# Fitting a minibinder to a bacterial transposase

A protein surface that mixes oily side chains with charged ones poses an awkward chemical problem. A binder has to displace water from the former while leaving the latter either wet or suitably paired. This site on a bacterial transposase was such a surface, with leucine, isoleucine and methionine lying close to arginine and glutamate.

All structures and binding effects described here came from computer prediction, not from laboratory measurement.

The target sequence, possibly a single domain of the protein: MILPSKHLREDRALITIGAEVLQLLREPKTVSRLWSETKRRRDTATPITYDWFVLALDLLFAMGLIAFERGKVQKTRSAT

The starting minibinder, 89 residues long: VNLKESERLKKKYQRQMMDALDDFFDDLDEAIANGASDAVIERIKRKAKRKFRRIRDKAQKDYDAGKMSDSDMSLIDSQYELLVNIVNN

Predicted complex (target, then binder):
Amino acid sequence: MILPSKHLREDRALITIGAEVLQLLREPKTVSRLWSETKRRRDTATPITYDWFVLALDLLFAMGLIAFERGKVQKTRSAT
Amino acid sequence: VNLKESERLKKKYQRQMMDALDDFFDDLDEAIANGASDAVIERIKRKAKRKFRRIRDKAQKDYDAGKMSDSDMSLIDSQYELLVNIVNN
């Protein structure tokens, strides 16, 4: 869990991408669909690579905010 | 909703939240270097979370005034949630 935390301290873009992915998870989605939707949301002035997208997923997973079940990513259940 | 104004406000609040996170890591690094107690570290965490909440509340006011789109406000909420979790870990 150490590597994503180190990157988090130094990369504002990673946190921003993570927030965008979290917003898109109103319902469970495949990784492929999330990648497509994340790319489409960003204009050409701030494109992201698949590697950055994967790092953002790793961040959300490490923070306990998402889980992978039955081939889809979904938000973890909150007590509220 | 003026979408250009909404985008401008979203970027502003995102930047303010990231600045607050930078402040948190600076405070945390200094506290650890000084051998701070758990109580001091918890106080630093609470300070950061209060800053995030204040920024989120400002964004909420602009949203309530019709200045921000649903999508942009939802993104601010998502970033707020992520930042709180980072600080708590």
């Amino acid at each position: 869990m150490i590597l994503p935390s180190k990157h988090l301290r130094e990369d504002r873009a990673l946190i921003t991408i993570g927030a965008e992915v979290l917003q898109l998870l109103r319902e469970p989605k495949t990784v492929s669909r999330l990648w497509s939707e994340t790319k489409r949301r960003r204009d050409t002035a701030t494109p992201i690579t698949y590697d950055w997208f994967v790092l953002a997923l790793d961040l959300l997973f490490a923070m306990g905010l998402i889980a992978f079940e039955r081939g889809k990513v979904q938000k973890t259940r909150s007590a509220t | 909703v003026n979408l250009k104004e909404s985008e401008r406000l979203k970027k502003k609040y995102q930047r303010q939240m990231m600045d607050a996170l930078d402040d948190f890591f600076d405070d945390l690094d200094e506290a650890i270097a000084n051998g701070a107690s758990d109580a001091v570290i918890e106080r630093i965490k609470r300070k950061a979370k209060r800053k995030f909440r204040r920024i989120r509340d400002k964004a909420q006011k602009d949203y309530d005034a019709g200045k921000m789109s649903d999508s942009d406000m939802s993104l601010i909420d998502s970033q707020y949630e992520l930042l709180v979790n980072i600080v708590n870990n």

The binder faced the target with its first and third helices. Each candidate made one or more swaps in the working design, meaning the best binder sequence up to that point. Swapped residues always belong to the binder.

## 1. L82→Q

L82, on helix 3, lay against the target's I15, G18 and L60. With glutamine there, predicted affinity fell steeply, and the starting design stayed in place. The model found no convincing way to dock the candidate, probably because a polar amide would give up water in this greasy patch without gaining hydrogen bonds in return.

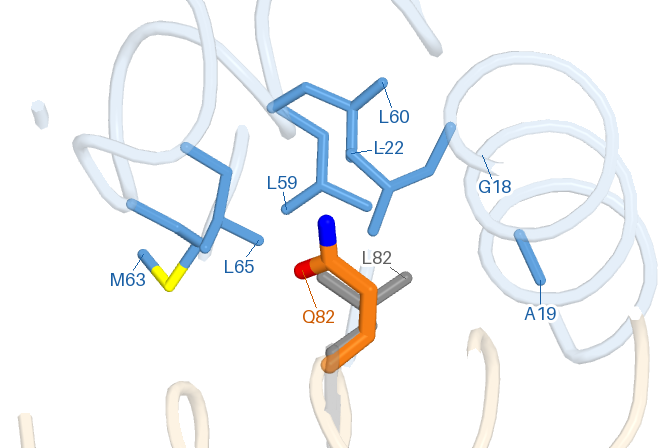
L82→Q overlaid on the earlier design's pose, with the old side chain in gray, the new one in orange and target residues, including G18, L59 and L60, in blue. Throughout, dashed lines are the polar contacts of just the one model drawn; the text follows the consensus of the predictions, so the two can differ.

## 2. S78→P

The binder's S78 sat within helix 3, touching the target's A19. The calculation strongly disfavored proline and yielded no reliable complex. Proline lacks the backbone hydrogen that helps hold a helix together, so it may have distorted this stretch of the binding face.

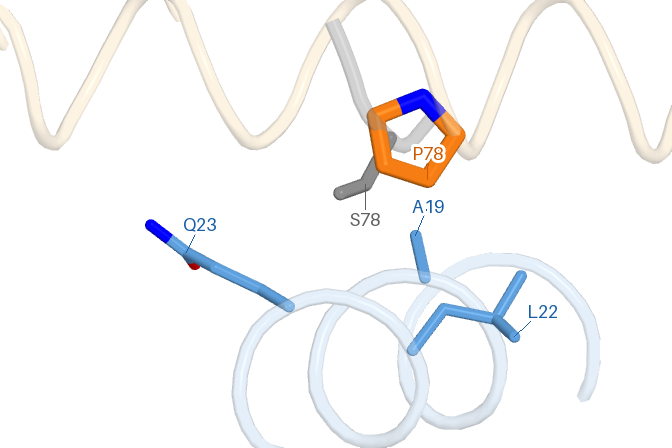
S78→P beside the target's A19, L22 and Q23.

## 3. F25→M

On helix 1, F25 rested against R9 in a target loop. The methionine version was expected to be a weaker binder and was dropped. M25 still touched R9, so the contacts alone did not explain the loss.

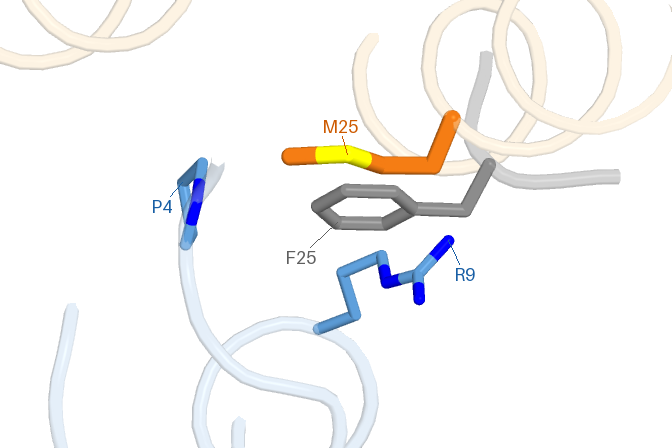
F25→M with the target's P4 and R9.

## 4. M18→G/E81→Q

M18 on helix 1 covered the target's R12 and I15, while E81 on helix 3 met its L65. By the model, this candidate was far less likely to bind, and its placement was uncertain. Glycine removes side-chain packing and loosens helices, making it the likelier cause, although neither swap was tested alone.

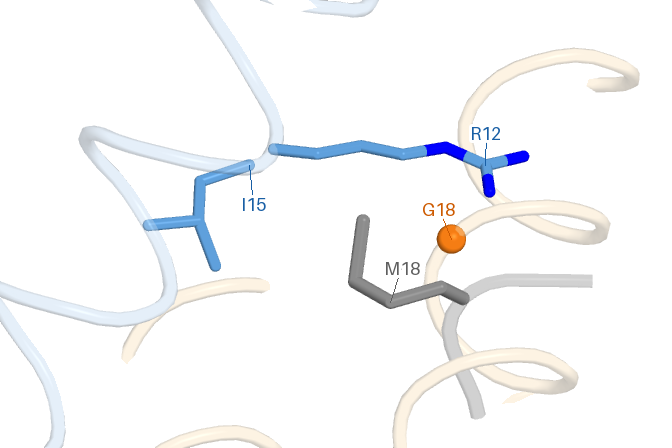
M18→G near the target's R12 and I15.

## 5. N85→A

Toward the end of helix 3, N85 leaned on the target's L65. Predicted affinity rose sharply with alanine, and this became the working design. A85 touched the target's M63 as well as L65. A small nonpolar group probably suited those oily neighbors better than an amide did, and alanine is also a much better helix former than asparagine.

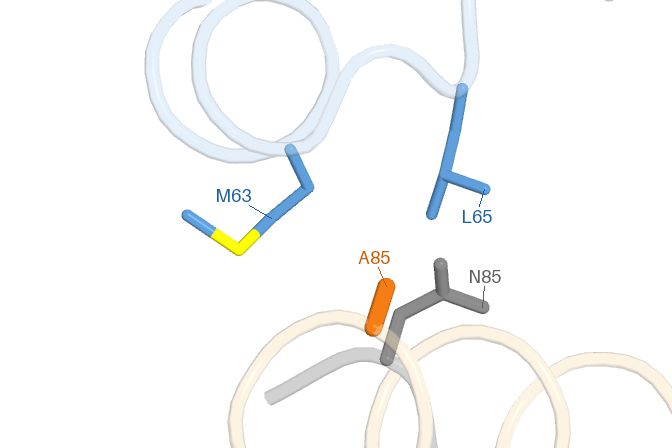
N85→A alongside the target's M63 and L65.

## 6. I86→E

The next binder residue, I86, contacted the target's I15 and M63. Glutamate was predicted to be very harmful. No dependable binding arrangement emerged, plausibly reflecting the cost of pushing a negative charge between hydrophobic side chains.

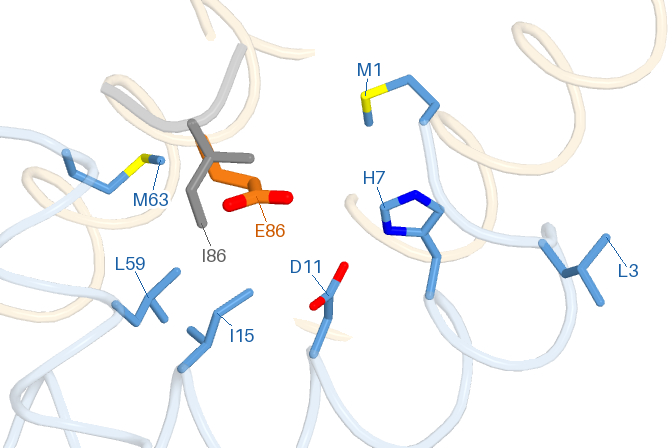
I86→E among target residues including I15, L59 and M63.

## 7. D19→P/Q79→M

D19 on helix 1 formed a salt bridge with the target's R12, and Q79 on helix 3 touched its A19. The pair of swaps was heavily disfavored by the calculation. M79 still met A19 and the binder's I86 reached the target's L8, but P19 had no lasting partner. Losing a charge pair while putting proline into a helix could account for the result, though methionine's share was not isolated.

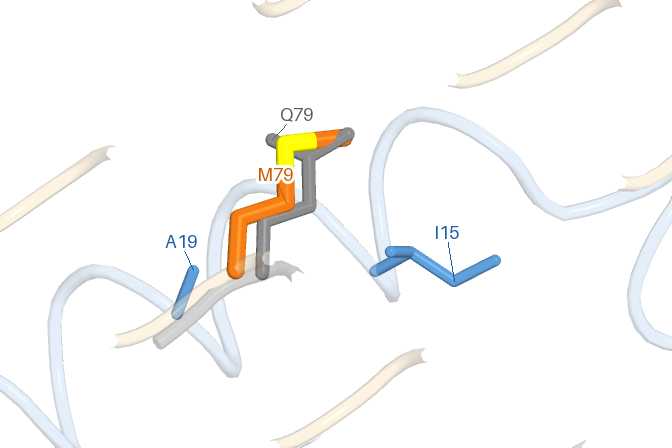
Q79→M with the target's I15 and A19.

## 8. M18→L

M18 still lay across the target's R12 and I15. With leucine in its place, the candidate was expected to be a stronger binder, and the swap joined A85 in the working design. L18 kept the same partners. Being less flexible than methionine, it may have covered them while sacrificing less freedom of movement.

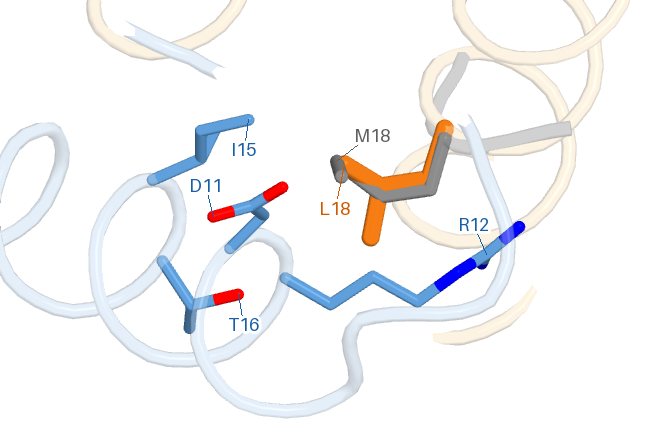
M18→L beside the target's D11, R12, I15 and T16.

## 9. S78→T

The binder's S78 now nestled against the target's A19, L22 and Q23. Threonine brought a large drop in predicted affinity and was discarded. T78 kept those neighbors and even hydrogen-bonded to the backbone of A19, but the binder's A85 and I86 lost touch with the target's M63 and L3, respectively. The extra methyl group may have shifted helix 3 at a tight spot, disturbing packing farther along.

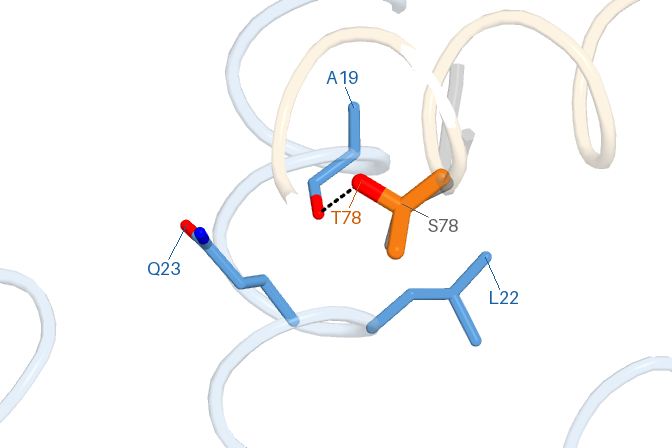
S78→T with the target's A19, L22 and Q23.

## 10. L21→H/E81→I

L21 on helix 1 only grazed the target's I15, and E81 rested on its L65. Together the swaps were predicted to be helpful, and both entered the working design.

H21 met the target's E10 and I15, while I81 spread across its L22, L65 and A79. Elsewhere, the binder's L18 gained a backbone hydrogen bond to target R12 and its Q79 reached target I15, although its I86 left target L3. Isoleucine plausibly suited the nonpolar patch better than glutamate, but either swap could have supplied the benefit.

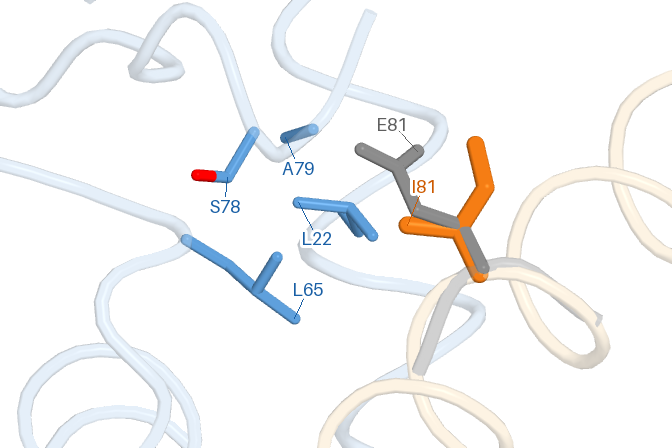
E81→I among the target's L22, L65, S78 and A79.

## 11. F25→W

By now F25 lay along the target's H7, L8 and R9. Predicted affinity hardly moved with tryptophan, so phenylalanine stayed. W25 touched the target's P4 and R9, and the binder's I86 picked up target L59. The larger ring seemed to trade one set of contacts for another of similar worth.

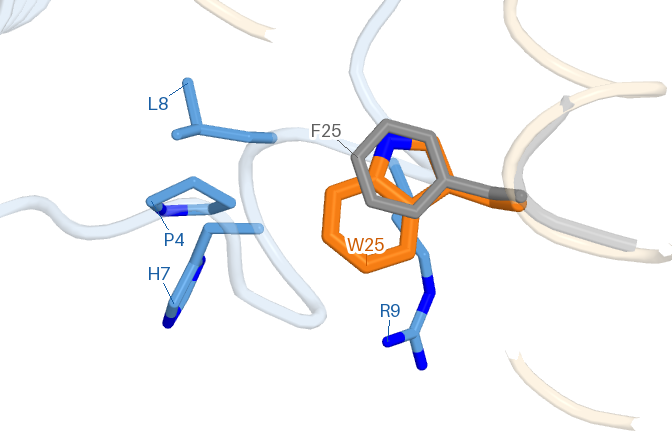
F25→W beside the target's P4, H7, L8 and R9.

## 12. N89→Y

N89, the binder's terminal residue just beyond helix 3, touched the target's M63. The calculation had no real preference between it and tyrosine, and the swap was not kept. Y89 added contact with the target's K6, but packing at a potentially mobile chain end may be worth little.

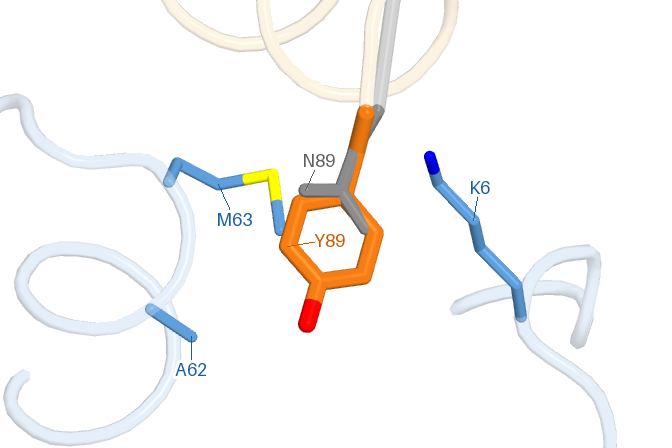
N89→Y near the target's K6, A62 and M63.

## 13. Q79→F

The binder's Q79 lay against the target's I15 and A19. Phenylalanine was predicted to be harmless but no improvement, leaving the working design unchanged. The ring kept both partners and added target T16, while the binder's S78 lost target Q23. Gain and loss may have canceled.

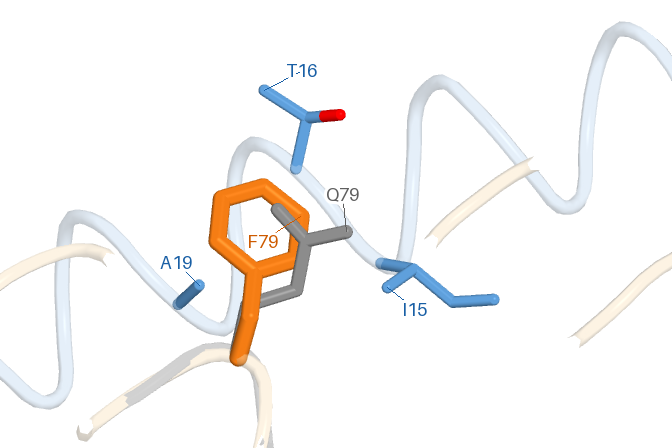
Q79→F with the target's I15, T16 and A19.

## 14. A85→I/I86→T

A85 met the target's M63 and L65, and I86 its E10, I15 and M63. Changing both made binding much less likely, according to the model, which could not settle on a trustworthy complex. Isoleucine may have crowded the space that alanine fitted, threonine may have weakened the hydrophobic packing next door, or both.

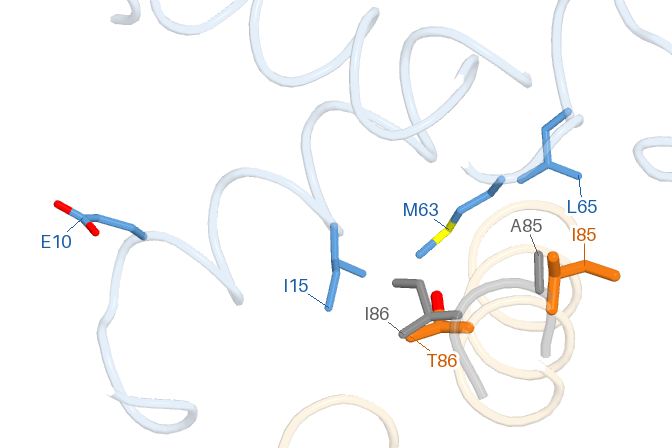
A85→I/I86→T amid the target's E10, I15, M63 and L65.

## 15. S74→E

S74, early in helix 3, touched and hydrogen-bonded to the target's Q23. The glutamate candidate was expected to bind about equally well and was not adopted. E74 stayed against Q23 but exchanged the hydrogen bond for a salt bridge to target R26. Where water competes for charges, such an exchange can bring little net benefit.

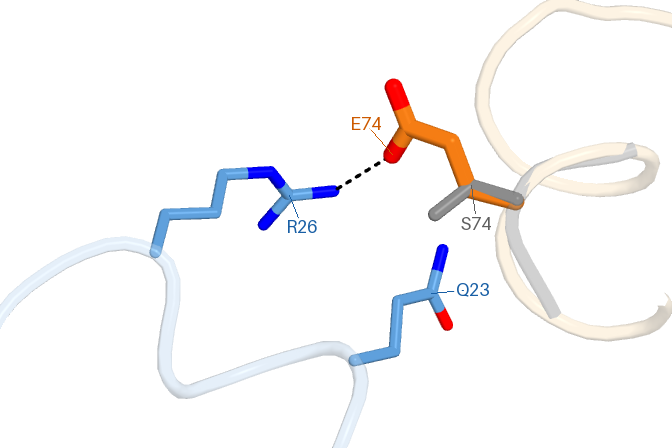
S74→E beside the target's Q23 and R26.

## 16. S71→H/L83→W

On helix 3, S71 hydrogen-bonded to the target's Q23 through both backbone and side chain, and L83 touched its I15. Predicted affinity plunged, and the candidate could not be positioned with any certainty. Both swaps added bulk, so crowding was a possible cause, but it could not be assigned to either one.

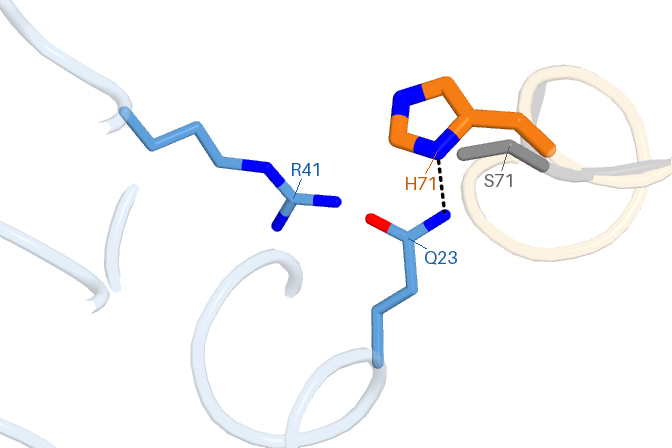
S71→H near the target's Q23 and R41.

## 17. D22→E

D22 on helix 1 formed salt bridges with the target's R9 and R12. By the model, the longer acid left binding about as likely as before, and aspartate remained. E22 paired only with R12, while the binder's L18 lost its backbone hydrogen bond to that arginine and its I86 slipped off target I15. Preserving the negative charge beside R12 may have been enough.

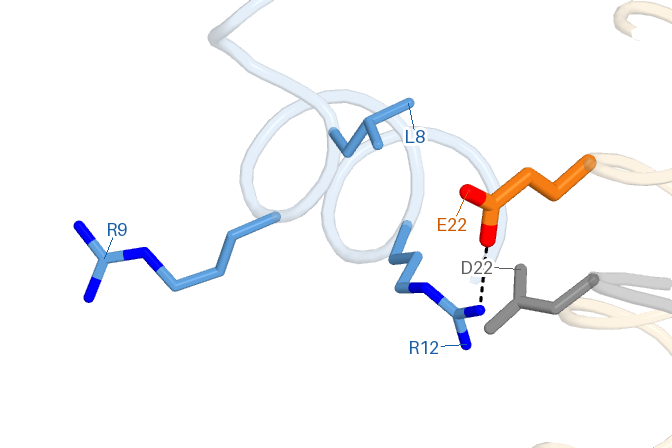
D22→E with the target's L8, R9 and R12.

## 18. F25→K

Here lysine replaced the ring that lay on the target's H7, L8 and R9. The swap was predicted to be neutral and was not carried forward. K25 formed a salt bridge with target D11. The binder's D29 gained a hydrogen bond to target S5 and its I86 reached target L59, while its L18 lost the backbone bond to target R12. Polar interactions apparently could stand in for aromatic packing along this loop.

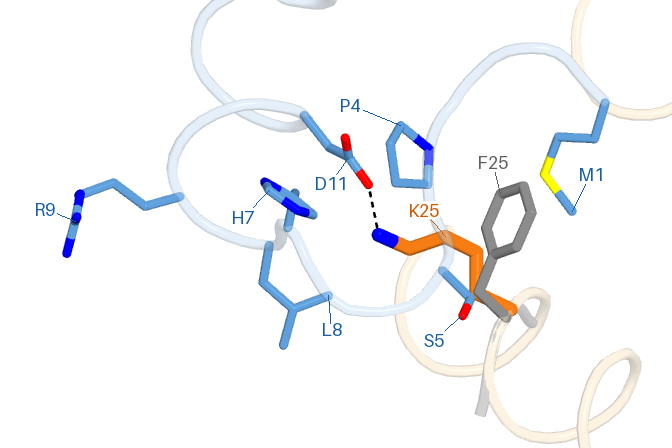
F25→K among target residues including S5, H7, L8, R9 and D11.

## 19. S71→A

S71 held the target's Q23 through its hydroxyl and its backbone. Alanine left predicted affinity essentially level, so serine was retained. A71 preserved the backbone hydrogen bond, suggesting that the hydroxyl had contributed little.

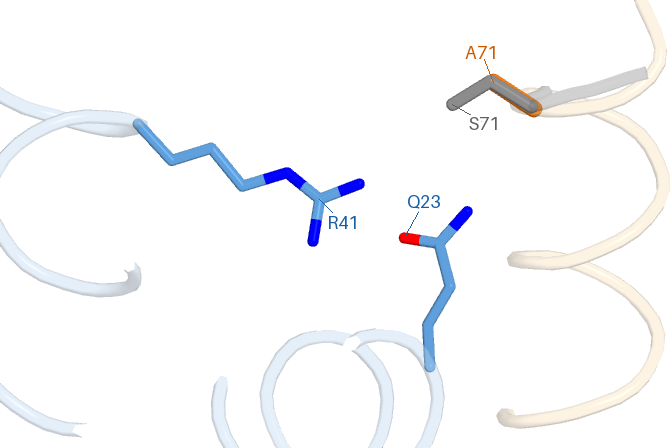
S71→A beside the target's Q23 and R41.

## What this target wants from a binder

The best design overall was candidate 10, which carried M18→L/L21→H/E81→I/N85→A. It was expected to be a far stronger binder than the starting design, and its interface was modelled with confidence.

Its sequence: VNLKESERLKKKYQRQMLDAHDDFFDDLDEAIANGASDAVIERIKRKAKRKFRRIRDKAQKDYDAGKMSDSDMSLIDSQYILLVAIVNN

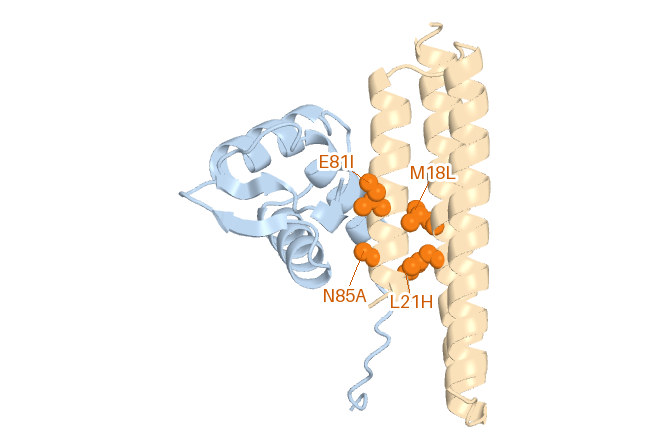
The whole final complex, with the target in pale blue, the binder in pale orange and side chains that differ from the start as orange spheres.

The predictions favored a closely fitted, nonpolar face on helix 3, covering the target's I15, L22, L59, L60, M63 and L65. The binder's L82 and I86 appeared central, since glutamine at the first or glutamate at the second was enough to undo the modelled complex. Beside them, small residues were preferred, with serine at binder position 78 and alanine at 85. Isoleucine at 81 extended this face, although it was favored only as tested, together with histidine at 21.

On helix 1, the predictions favored leucine at 18 against the target's R12 and I15, and the best design kept acids at 19, 22, 26 and 29 facing the target's R9 or R12. Other binder positions left more choice. Position 25 accepted tryptophan or lysine, though methionine was disfavored in an earlier background, and single swaps at 71, 74, 79 and 89 made little computed difference.

The calculations argued against polar or charged groups in the hydrophobic center, and against even a little extra bulk at binder position 78. Every candidate that put proline or glycine into a contacting helix also fared badly. An added contact did not by itself raise predicted affinity, so each swap was best judged by its effect on the whole interface.